Biochemist: The target is an NADPH-dependent FMN reductase-like domain-containing protein from Lactobacillaceae, and the sequence may be just one domain of it. The binder is an 89-residue minibinder.
Target: MKTLFLNFSKNTNGLTASLAHKSFNFNNIKTINLVNYKINPLGQKFYDDDEFKEICNEISKTDNIIIGTPIYWSSMSSYMKIFIDRMTEVMEENPFNNKKLFLVVCGTAPEDAFPHIKHVWEKISKRFNMQLVKSVSN
Starting design: SKLSKEEREKIYAERAKVVYEKNKAELKEHGVELNDEEFKEIAKIMDVFLKKNGFEEYMDNLSDDMMDDLFLQVVEYYAKGGTVESMEQ

A model of the two together, with the target as the first chain:
């Protein structure tokens, strides 16, 4: 079973990553730190060498997807939101099909934002035929 | 933890000031300006957060990434009226 961690924090080895690694009992986790990737917001072309499709290709090769976000200003990170918006472009090809999804959210007062972030990913999971297996916060 | 709570809080306050200075322009745009006494309060909140949330193994030797995460999340909490007491709950 191949497991991919999509880290939506600005910090690659911070609290979100620490929580993700201790919250789920997986071995040999591959990590993609979205902060290090060139991903255009939907409808814009800041980068000619956009990397969204490369990440989708990695996702297509995995069985389990861990998604981790800090809480920035009572919401998911902008990295996560940009990624979600771009998922619109791959609905037909659907690299997420049949994947198991694991959500982790890290913040000082997660109770305010966690239910909303979870709700968003519940909707996305149904749309892209994923199973949201577990959602946790600190 | 090898360090006392007082020793950790002093280190956290000093490191928080470093991160604050790197982000000062952006924080000011969000209405956040901190003085030395406020760094001490933020450090106390940081210590409680780490202990409460299962990060005890890092308390004596926080990486720069963890310190950056911790500062940014705690400063938001503090700016919204958060206290050491409310973090303990």
How does the starting design sit?

Structural biologist: Mostly on its helix 4. At one end, the binder's Asp65, Asp68 and Asp69 meet the target's loop at Asn11 to Asn13, with Asp68 also pairing with Lys10. Further along, Gln73, Glu76 and Lys80 reach Cys106, Trp73 and Ser74. Helix 2 brings Phe49 to the target's Leu15, Gly107 and Thr108, and Asn53 to Asn138. Tyr58, on helix 3, hydrogen-bonds to Ser18. Every structure and every binding outcome we discuss comes from a prediction model, not from an experiment.

Biochemist: Take p.Glu76Met first, on helix 4. How does the mutant compare?

Structural biologist: It scores far below the starting design, which stays the incumbent. Glu76 hydrogen-bonds to the backbone of the target's Trp73 and rests against that residue. The model finds no reliable placement for the mutant, so there are no new contacts to read. Methionine has no charge and is a poor hydrogen-bonding partner, which probably matters here.

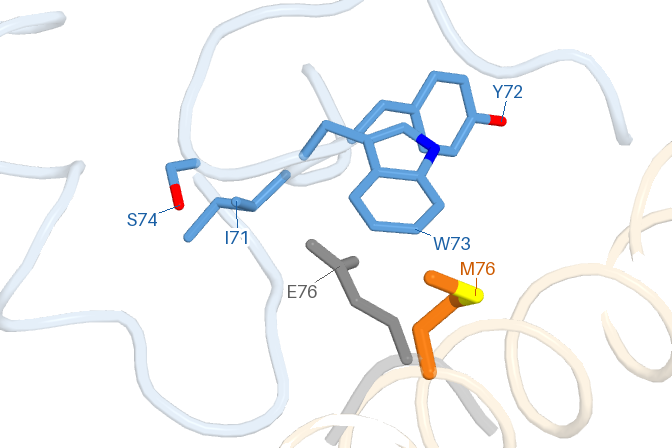
Close-up of p.Glu76Met laid onto the earlier design's pose, with the old side chain gray, the new one orange and the target's Ile71, Tyr72, Trp73 and Ser74 blue. Each close-up shows one of several predicted models, with close polar atoms joined by dashes; the text goes by what most predictions agree on, which may be fewer bonds.

Biochemist: Now four together: p.Leu50Gln on helix 2, p.Phe55Tyr and p.Tyr58Leu on helix 3, and p.Glu76Asp on helix 4.

Structural biologist: This mutant is predicted to bind far worse, and the incumbent stands. Before the change, Phe55 packs against the target's Leu15, which Leu50 only grazes; Tyr58 hydrogen-bonds to Ser18, and Glu76 holds Trp73. Again the model can't settle on a pose. Leucine can't replace tyrosine's hydrogen bond, but with four substitutions at once the blame can't be divided.

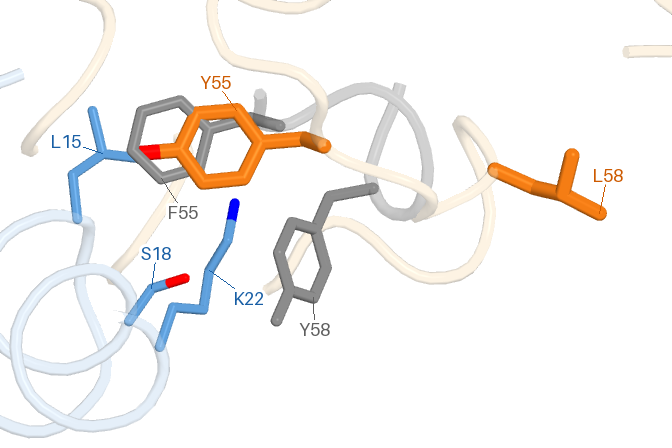
Close-up of p.Phe55Tyr and p.Tyr58Leu, with the target's Leu15, Ser18 and Lys22.

Biochemist: What about p.Tyr58Leu with two helix 4 substitutions, p.Leu70Pro and p.Gln73Thr?

Structural biologist: Far less likely to bind, by the model, so nothing is carried forward. In the incumbent, Leu70 lies against the target's Leu15, and the Gln73 side chain hydrogen-bonds to the backbone of Cys106. The mutant's position is too uncertain to show what replaces them. Proline tends to disrupt a helix, so p.Leu70Pro is a plausible culprit, though an unproven one.

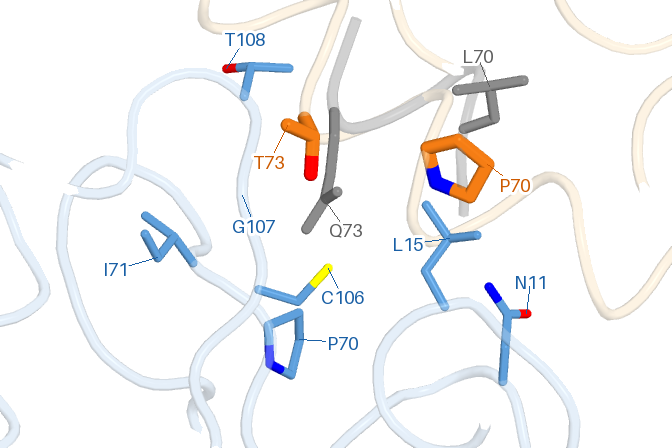
Close-up of p.Gln73Thr and p.Leu70Pro, with the target's Asn11, Leu15, Pro70, Ile71, Cys106, Gly107 and Thr108.

Biochemist: And p.Asn53Ser alone, on helix 2?

Structural biologist: The modelled interaction gets stronger, and this mutant becomes the incumbent. Ser53 keeps both the hydrogen bond and the packing that Asn53 has with the target's Asn138. Elsewhere, the binder's Phe55 now touches Cys106 and Tyr77 touches Ala109. Perhaps the smaller polar side chain lets the neighbors sit closer.

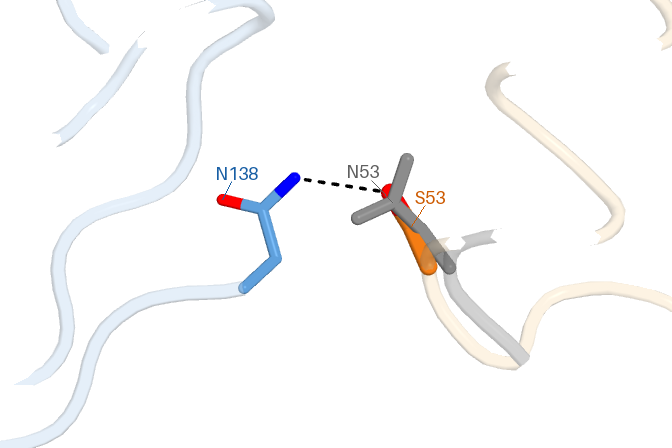
Close-up of p.Asn53Ser, with the target's Asn138.

Biochemist: On that background, three on helix 4: p.Asp68Glu, p.Leu70Ala and p.Gln73Met.

Structural biologist: The mutant scores above the incumbent and replaces it. Glu68 keeps its hydrogen bond to the target's Asn11 but loses the salt bridge to Lys10. Residue 70 grazes Leu15 before and after. Met73 gives up the hydrogen bonds at Cys106 and Thr108 and packs against Pro70 and Cys106 instead. Leu50 gains contact with Leu15, while Tyr77 loses Ala109. A nonpolar side chain may suit the surface facing residue 73, but the three substitutions arrive together.

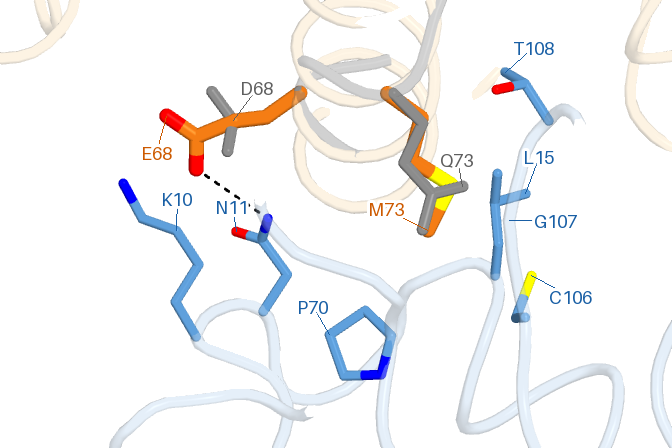
Close-up of p.Gln73Met and p.Asp68Glu, with the target's Lys10, Asn11, Leu15, Pro70, Cys106, Gly107 and Thr108.

Biochemist: Next, p.Val32Ile in a loop, p.Tyr77Ser on helix 4 and p.Met87Ser on helix 5.

Structural biologist: Predicted to bind worse, so the incumbent is unchanged. Ile32 does gain contact with the target's Trp73. Against that, Tyr77 and Met87 both pack on Thr108 in the incumbent; Ser77 scarcely reaches it, and Ser87 has no lasting contact. Serine is probably too small to fill either place, though the set doesn't separate the two.

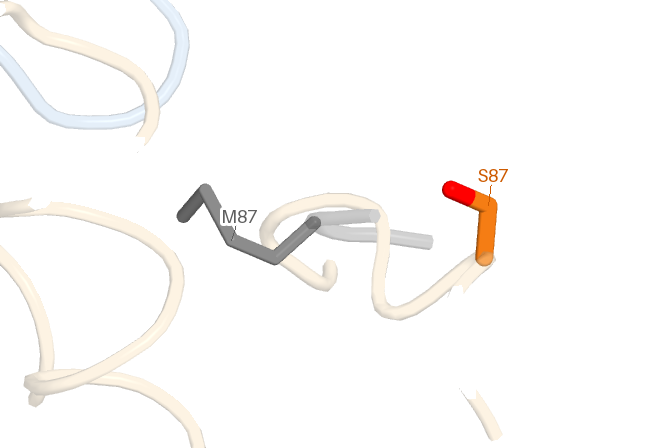
Close-up of p.Met87Ser, with the old binder laid onto the new pose and no target residue close enough to be drawn.

Biochemist: Does p.Ala70Leu, by itself, change anything?

Structural biologist: A great deal: it scores far below the incumbent and is dropped. Leu70 packs on the target's Leu15, which Ala70 only grazes, and Glu68 forms a salt bridge with Lys10 in place of its hydrogen bond to Asn11. Met73 also gains Leu15, and Tyr77 gains Ala109. But Phe49 and Leu50 both lose Leu15. The bulkier leucine may be crowding them out, so an added contact isn't automatically a gain.

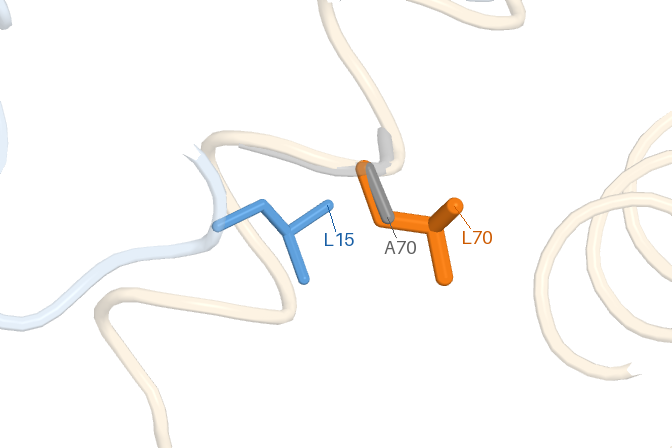
Close-up of p.Ala70Leu, with the target's Leu15.

Biochemist: Then p.Glu68Tyr, also alone.

Structural biologist: The modelled interaction gets weaker, and Glu68 stays. Tyr68 packs on the target's Lys10 and Asn11, but the hydrogen bond to Asn11 is gone. Nearby, Asp65 loses its packing on Asn11 and its bond to the Asn13 backbone, and Lys80 loses Ser74. A large aromatic ring without a charge seems a poor substitute for an acid here.

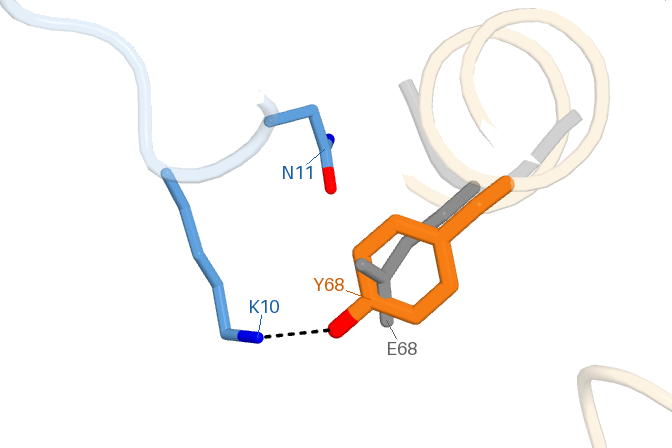
Close-up of p.Glu68Tyr, with the target's Lys10 and Asn11.

Biochemist: Three more at once: p.Phe49Asn on helix 2, p.Tyr58Gln on helix 3 and p.Asp65Asn on helix 4.

Structural biologist: This mutant is less likely to bind, by the model, and the incumbent holds. Asn49 gains a hydrogen bond to the target's Thr108 but loses Leu15 and Gly107. Gln58 has no steady contact, so the link to Ser18 disappears. Asn65 keeps its bond to the Thr12 backbone and loses Asn13. Phe55 swaps Cys106 for Leu19. Asparagine's smaller, polar side chain likely covers less of the nonpolar patch than phenylalanine, but no single substitution can be blamed.

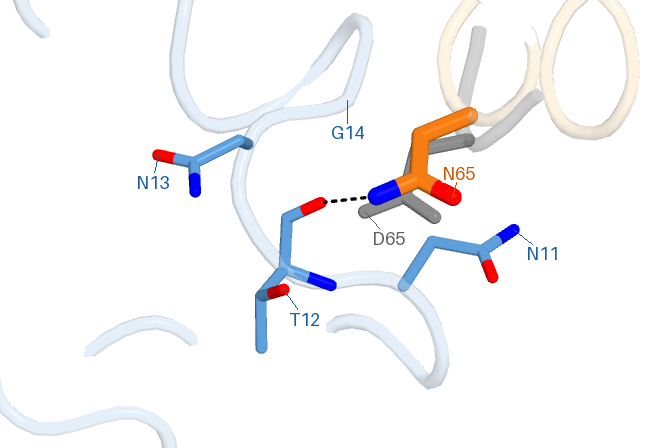
Close-up of p.Asp65Asn, with the target's Asn11, Thr12, Asn13 and Gly14.

Biochemist: What does p.Tyr58Leu do on its own?

Structural biologist: It is predicted to bind worse, and Tyr58 is retained. The tyrosine's hydrogen bond to the target's Ser18 is lost, and Leu58 scarcely touches that residue. Leucine has no polar group to offer, which is the likely reason. Here the effect belongs to this one substitution.

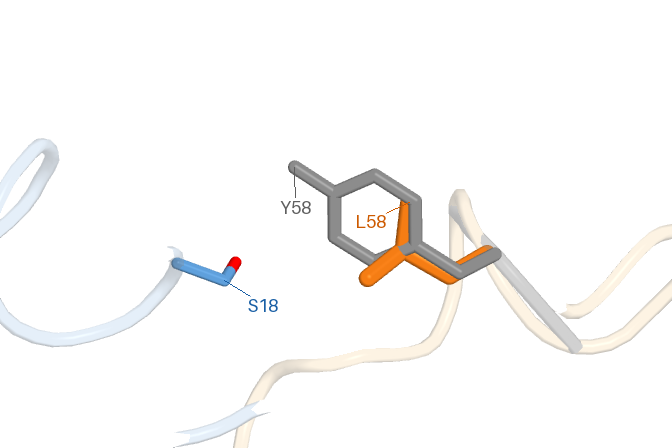
Close-up of p.Tyr58Leu, with the target's Ser18.

Biochemist: Now p.Ala13Glu and p.Val19Ala on helix 1, p.Lys80Glu on helix 4 and p.Glu88Ala on helix 5.

Structural biologist: The mutant scores above the incumbent and takes its place. The contacts don't explain why. Residues 13, 19 and 88 have no steady contact with the target before or after. Lys80 hydrogen-bonds to the target's Ser74, whereas Glu80 only brushes Trp73 and Ser74. The predicted gain belongs to the group.

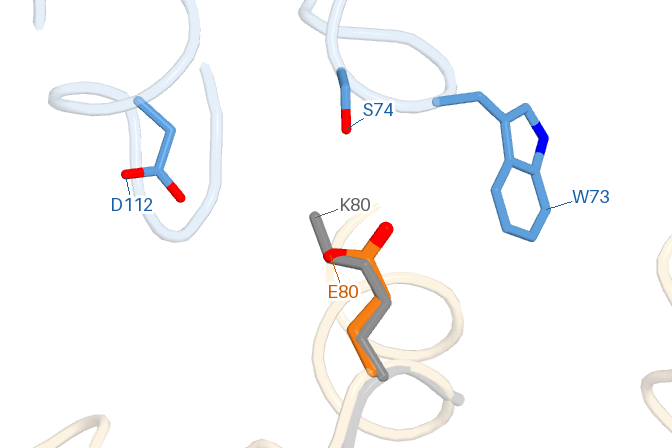
Close-up of p.Lys80Glu, with the target's Trp73, Ser74 and Asp112.

Biochemist: From there, p.Phe49Leu on helix 2, p.Glu57Val on helix 3, and p.Val74Ile and p.Glu80Ser on helix 4.

Structural biologist: Far worse in the predictions, so all four are left behind. Leu49 still packs on the target's Leu15 and Thr108 but no longer on Gly107. Residues 57, 74 and 80 go from light contact to none. Further off, the binder's Asn23 loses Lys10, His30 loses Trp73 and Leu50 loses Leu15; Phe55 gains Lys22 and Asp69 gains Gly14. Leucine is smaller than phenylalanine and lacks its ring, which may contribute, but the losses are spread widely.

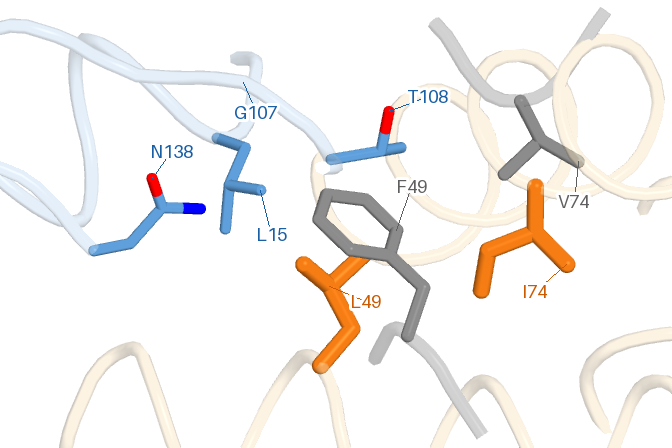
Close-up of p.Phe49Leu and p.Val74Ile, with the target's Leu15, Gly107, Thr108 and Asn138.

Biochemist: Two on helix 4, then: p.Met73Phe and p.Val75Ser.

Structural biologist: The modelled interaction gets stronger, and this pair joins the incumbent. Met73 packs on the target's Pro70 and Cys106. Phe73 keeps both and adds Leu15, Tyr72, Gly107 and Thr108. Residue 75 has no steady target contact either way. The broad aromatic side chain is the likelier source of the gain, though the pair isn't tested apart.

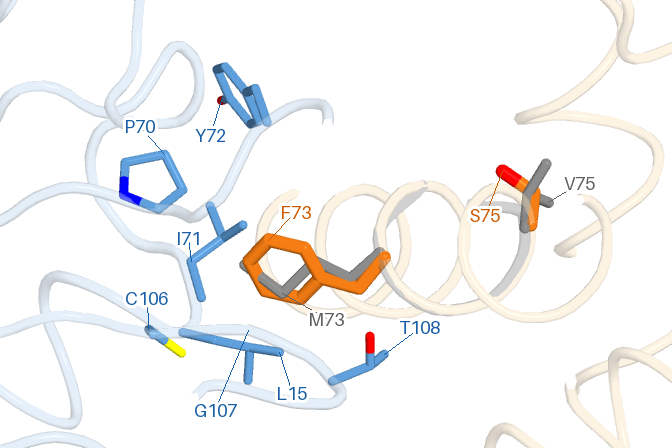
Close-up of p.Met73Phe and p.Val75Ser, with the target's Leu15, Pro70, Ile71, Tyr72, Cys106, Gly107 and Thr108.

Biochemist: How about p.Phe49Met and p.Ser53Asn on helix 2, with p.Ala70Glu and p.Leu72Glu on helix 4?

Structural biologist: It scores far below the incumbent, which is kept. Phe49 packs on the target's Leu15, Gly107 and Thr108, Ser53 bonds to Asn138, Ala70 skims Leu15, and Leu72 lies on Lys10. The model offers no dependable pose for the mutant. Two added negative charges may disturb a largely nonpolar stretch, but the four can't be untangled.

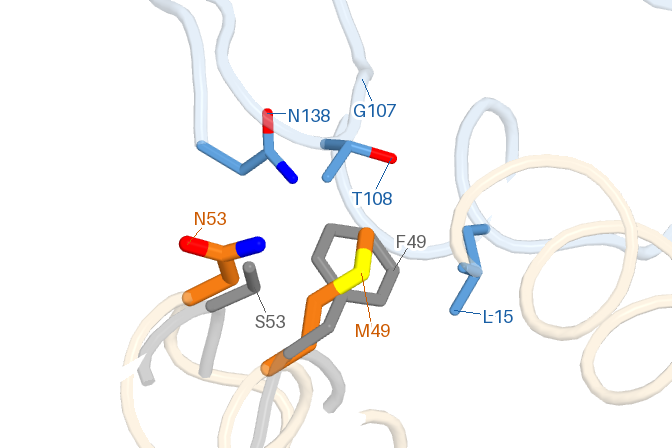
Close-up of p.Phe49Met and p.Ser53Asn, with the target's Leu15, Gly107, Thr108 and Asn138.

Biochemist: And p.His30Tyr on helix 1, p.Tyr58His on helix 3 and p.Asp69Ile on helix 4?

Structural biologist: Far less likely to bind, by the model; none is adopted. In the incumbent, His30 packs on the target's Trp73, Tyr58 bonds to Ser18, and Asp69 bonds to both Asn11 and the Leu15 backbone. With the mutant's placement unresolved, their fate is unknown. Isoleucine can't make Asp69's hydrogen bonds, a likely but unisolated cause.

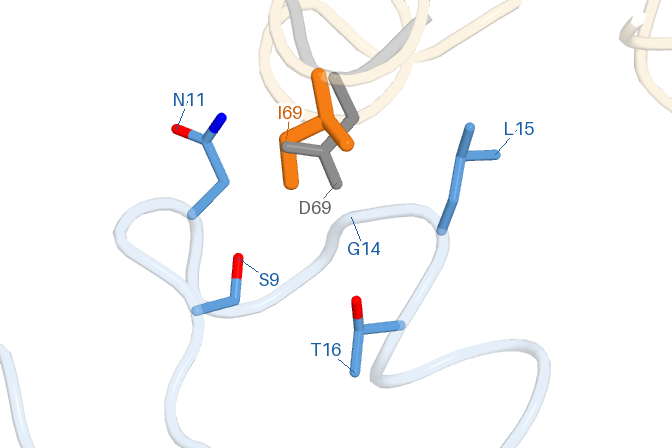
Close-up of p.Asp69Ile laid onto the earlier design's pose, with the target's Ser9, Asn11, Gly14, Leu15 and Thr16.

Biochemist: Consider p.Met66Ala, a single substitution on helix 4.

Structural biologist: It is predicted to bind worse, so Met66 remains. Met66 packs on the target's Gly14 and Leu15; Ala66 reaches only Leu15. Tyr58 still touches Ser18 but loses its hydrogen bond, Leu72 loses Lys10, and Glu76 loses its bond to the Ser74 backbone. Ser63 gains one to the Asn13 backbone. Alanine is probably too short to fill the space.

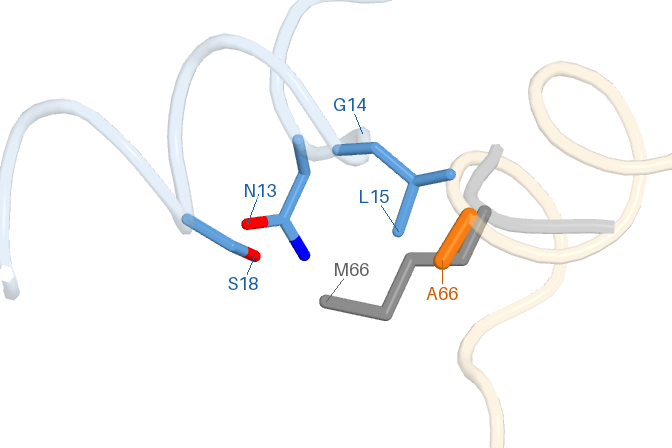
Close-up of p.Met66Ala, with the target's Asn13, Gly14, Leu15 and Ser18.

Biochemist: What about p.Phe49Glu alone?

Structural biologist: The mutant scores below the incumbent, and Phe49 stays. Glu49 hydrogen-bonds to the target's Thr108 and still packs on it, but contact with Leu15 and Gly107 is lost. Tyr77 gains Ala109. A charged side chain is likely a poor match for Leu15, and the new hydrogen bond doesn't make up for it in the prediction.

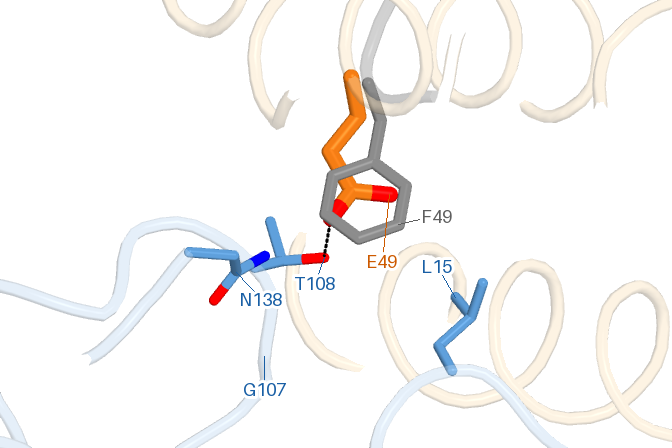
Close-up of p.Phe49Glu, with the target's Leu15, Gly107, Thr108 and Asn138.

Biochemist: And three acids of helix 4 together: p.Asp65Phe, p.Asp69Asn and p.Glu76Asp?

Structural biologist: Predicted to bind far worse, and the incumbent is untouched. Asp65 bonds to the backbone of the target's Thr12 and Asn13, Asp69 to Asn11 and the Leu15 backbone, and Glu76 to the backbone of Trp73 and Ser74. No trustworthy pose emerges for the mutant. Phenylalanine can't replace Asp65's hydrogen bonds, but the shares of the three remain unknown.

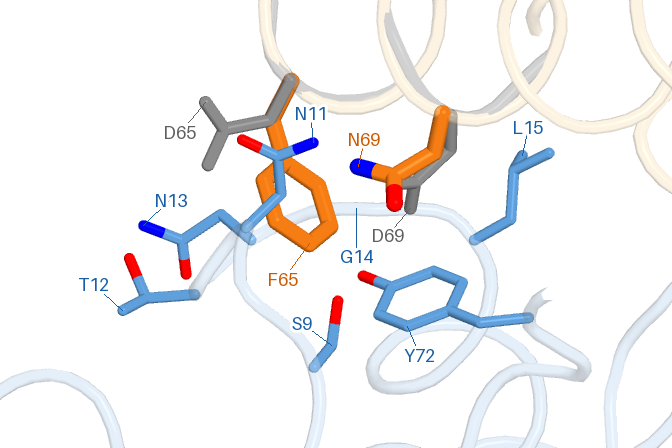
Close-up of p.Asp69Asn and p.Asp65Phe laid onto the earlier design's pose, with the target's Ser9, Asn11, Thr12, Asn13, Gly14, Leu15 and Tyr72.

Biochemist: So which design stands at the end?

Structural biologist: The mutant that brings in Phe73 and Ser75 is the overall best, on top of Ser53, Glu68, Ala70, Glu13, Ala19, Glu80 and Ala88. It is predicted to bind far better than the starting design, and the model places its interface with confidence. Whether it really binds is unknown.
Final design: SKLSKEEREKIYEERAKVAYEKNKAELKEHGVELNDEEFKEIAKIMDVFLKKSGFEEYMDNLSDDMMEDAFLFVSEYYAEGGTVESMAQ

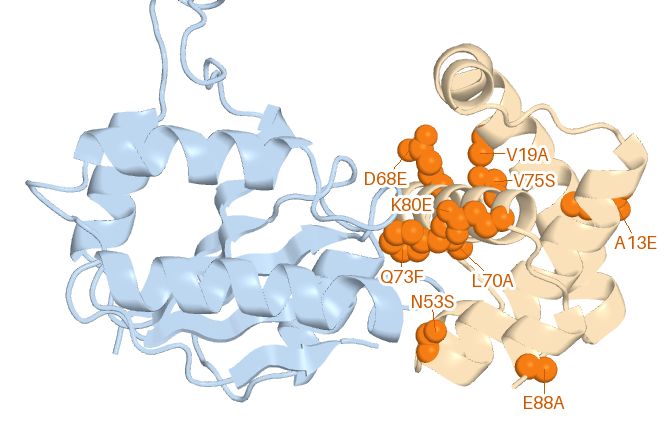
The whole final complex, with the target pale blue, the binder pale orange and the side chains that differ from the start shown as orange spheres.

Biochemist: What does this target want from a binder?

Structural biologist: The predictions favor a nonpolar center with polar contacts around it. At the center, position 49 favors phenylalanine against the target's Leu15, Gly107 and Thr108. Glutamate alone weakens it, and mutants containing asparagine, leucine or methionine there also do worse. Position 73 favors a broad nonpolar side chain, with phenylalanine following methionine, although both arrive with other substitutions. Position 66 favors methionine over alanine.

Around that center, keep Glu76 for the backbone at the target's Trp73 and Ser74, and Tyr58 for Ser18; single substitutions support both. At position 68, an acid that bonds to Asn11 is favored over tyrosine. Asp65 and Asp69 look valuable for the Asn11 to Leu15 stretch, but they are only replaced in groups. At position 53, a small serine facing Asn138 is favored over asparagine.

Avoid bulk at position 70, where alanine is clearly favored over leucine in the improved background. Be wary of serine at positions 77 and 87, which is seen only in a weaker group. And don't judge a substitution by its new contacts alone: Leu70 and Glu49 each gain one, and both are predicted to bind worse.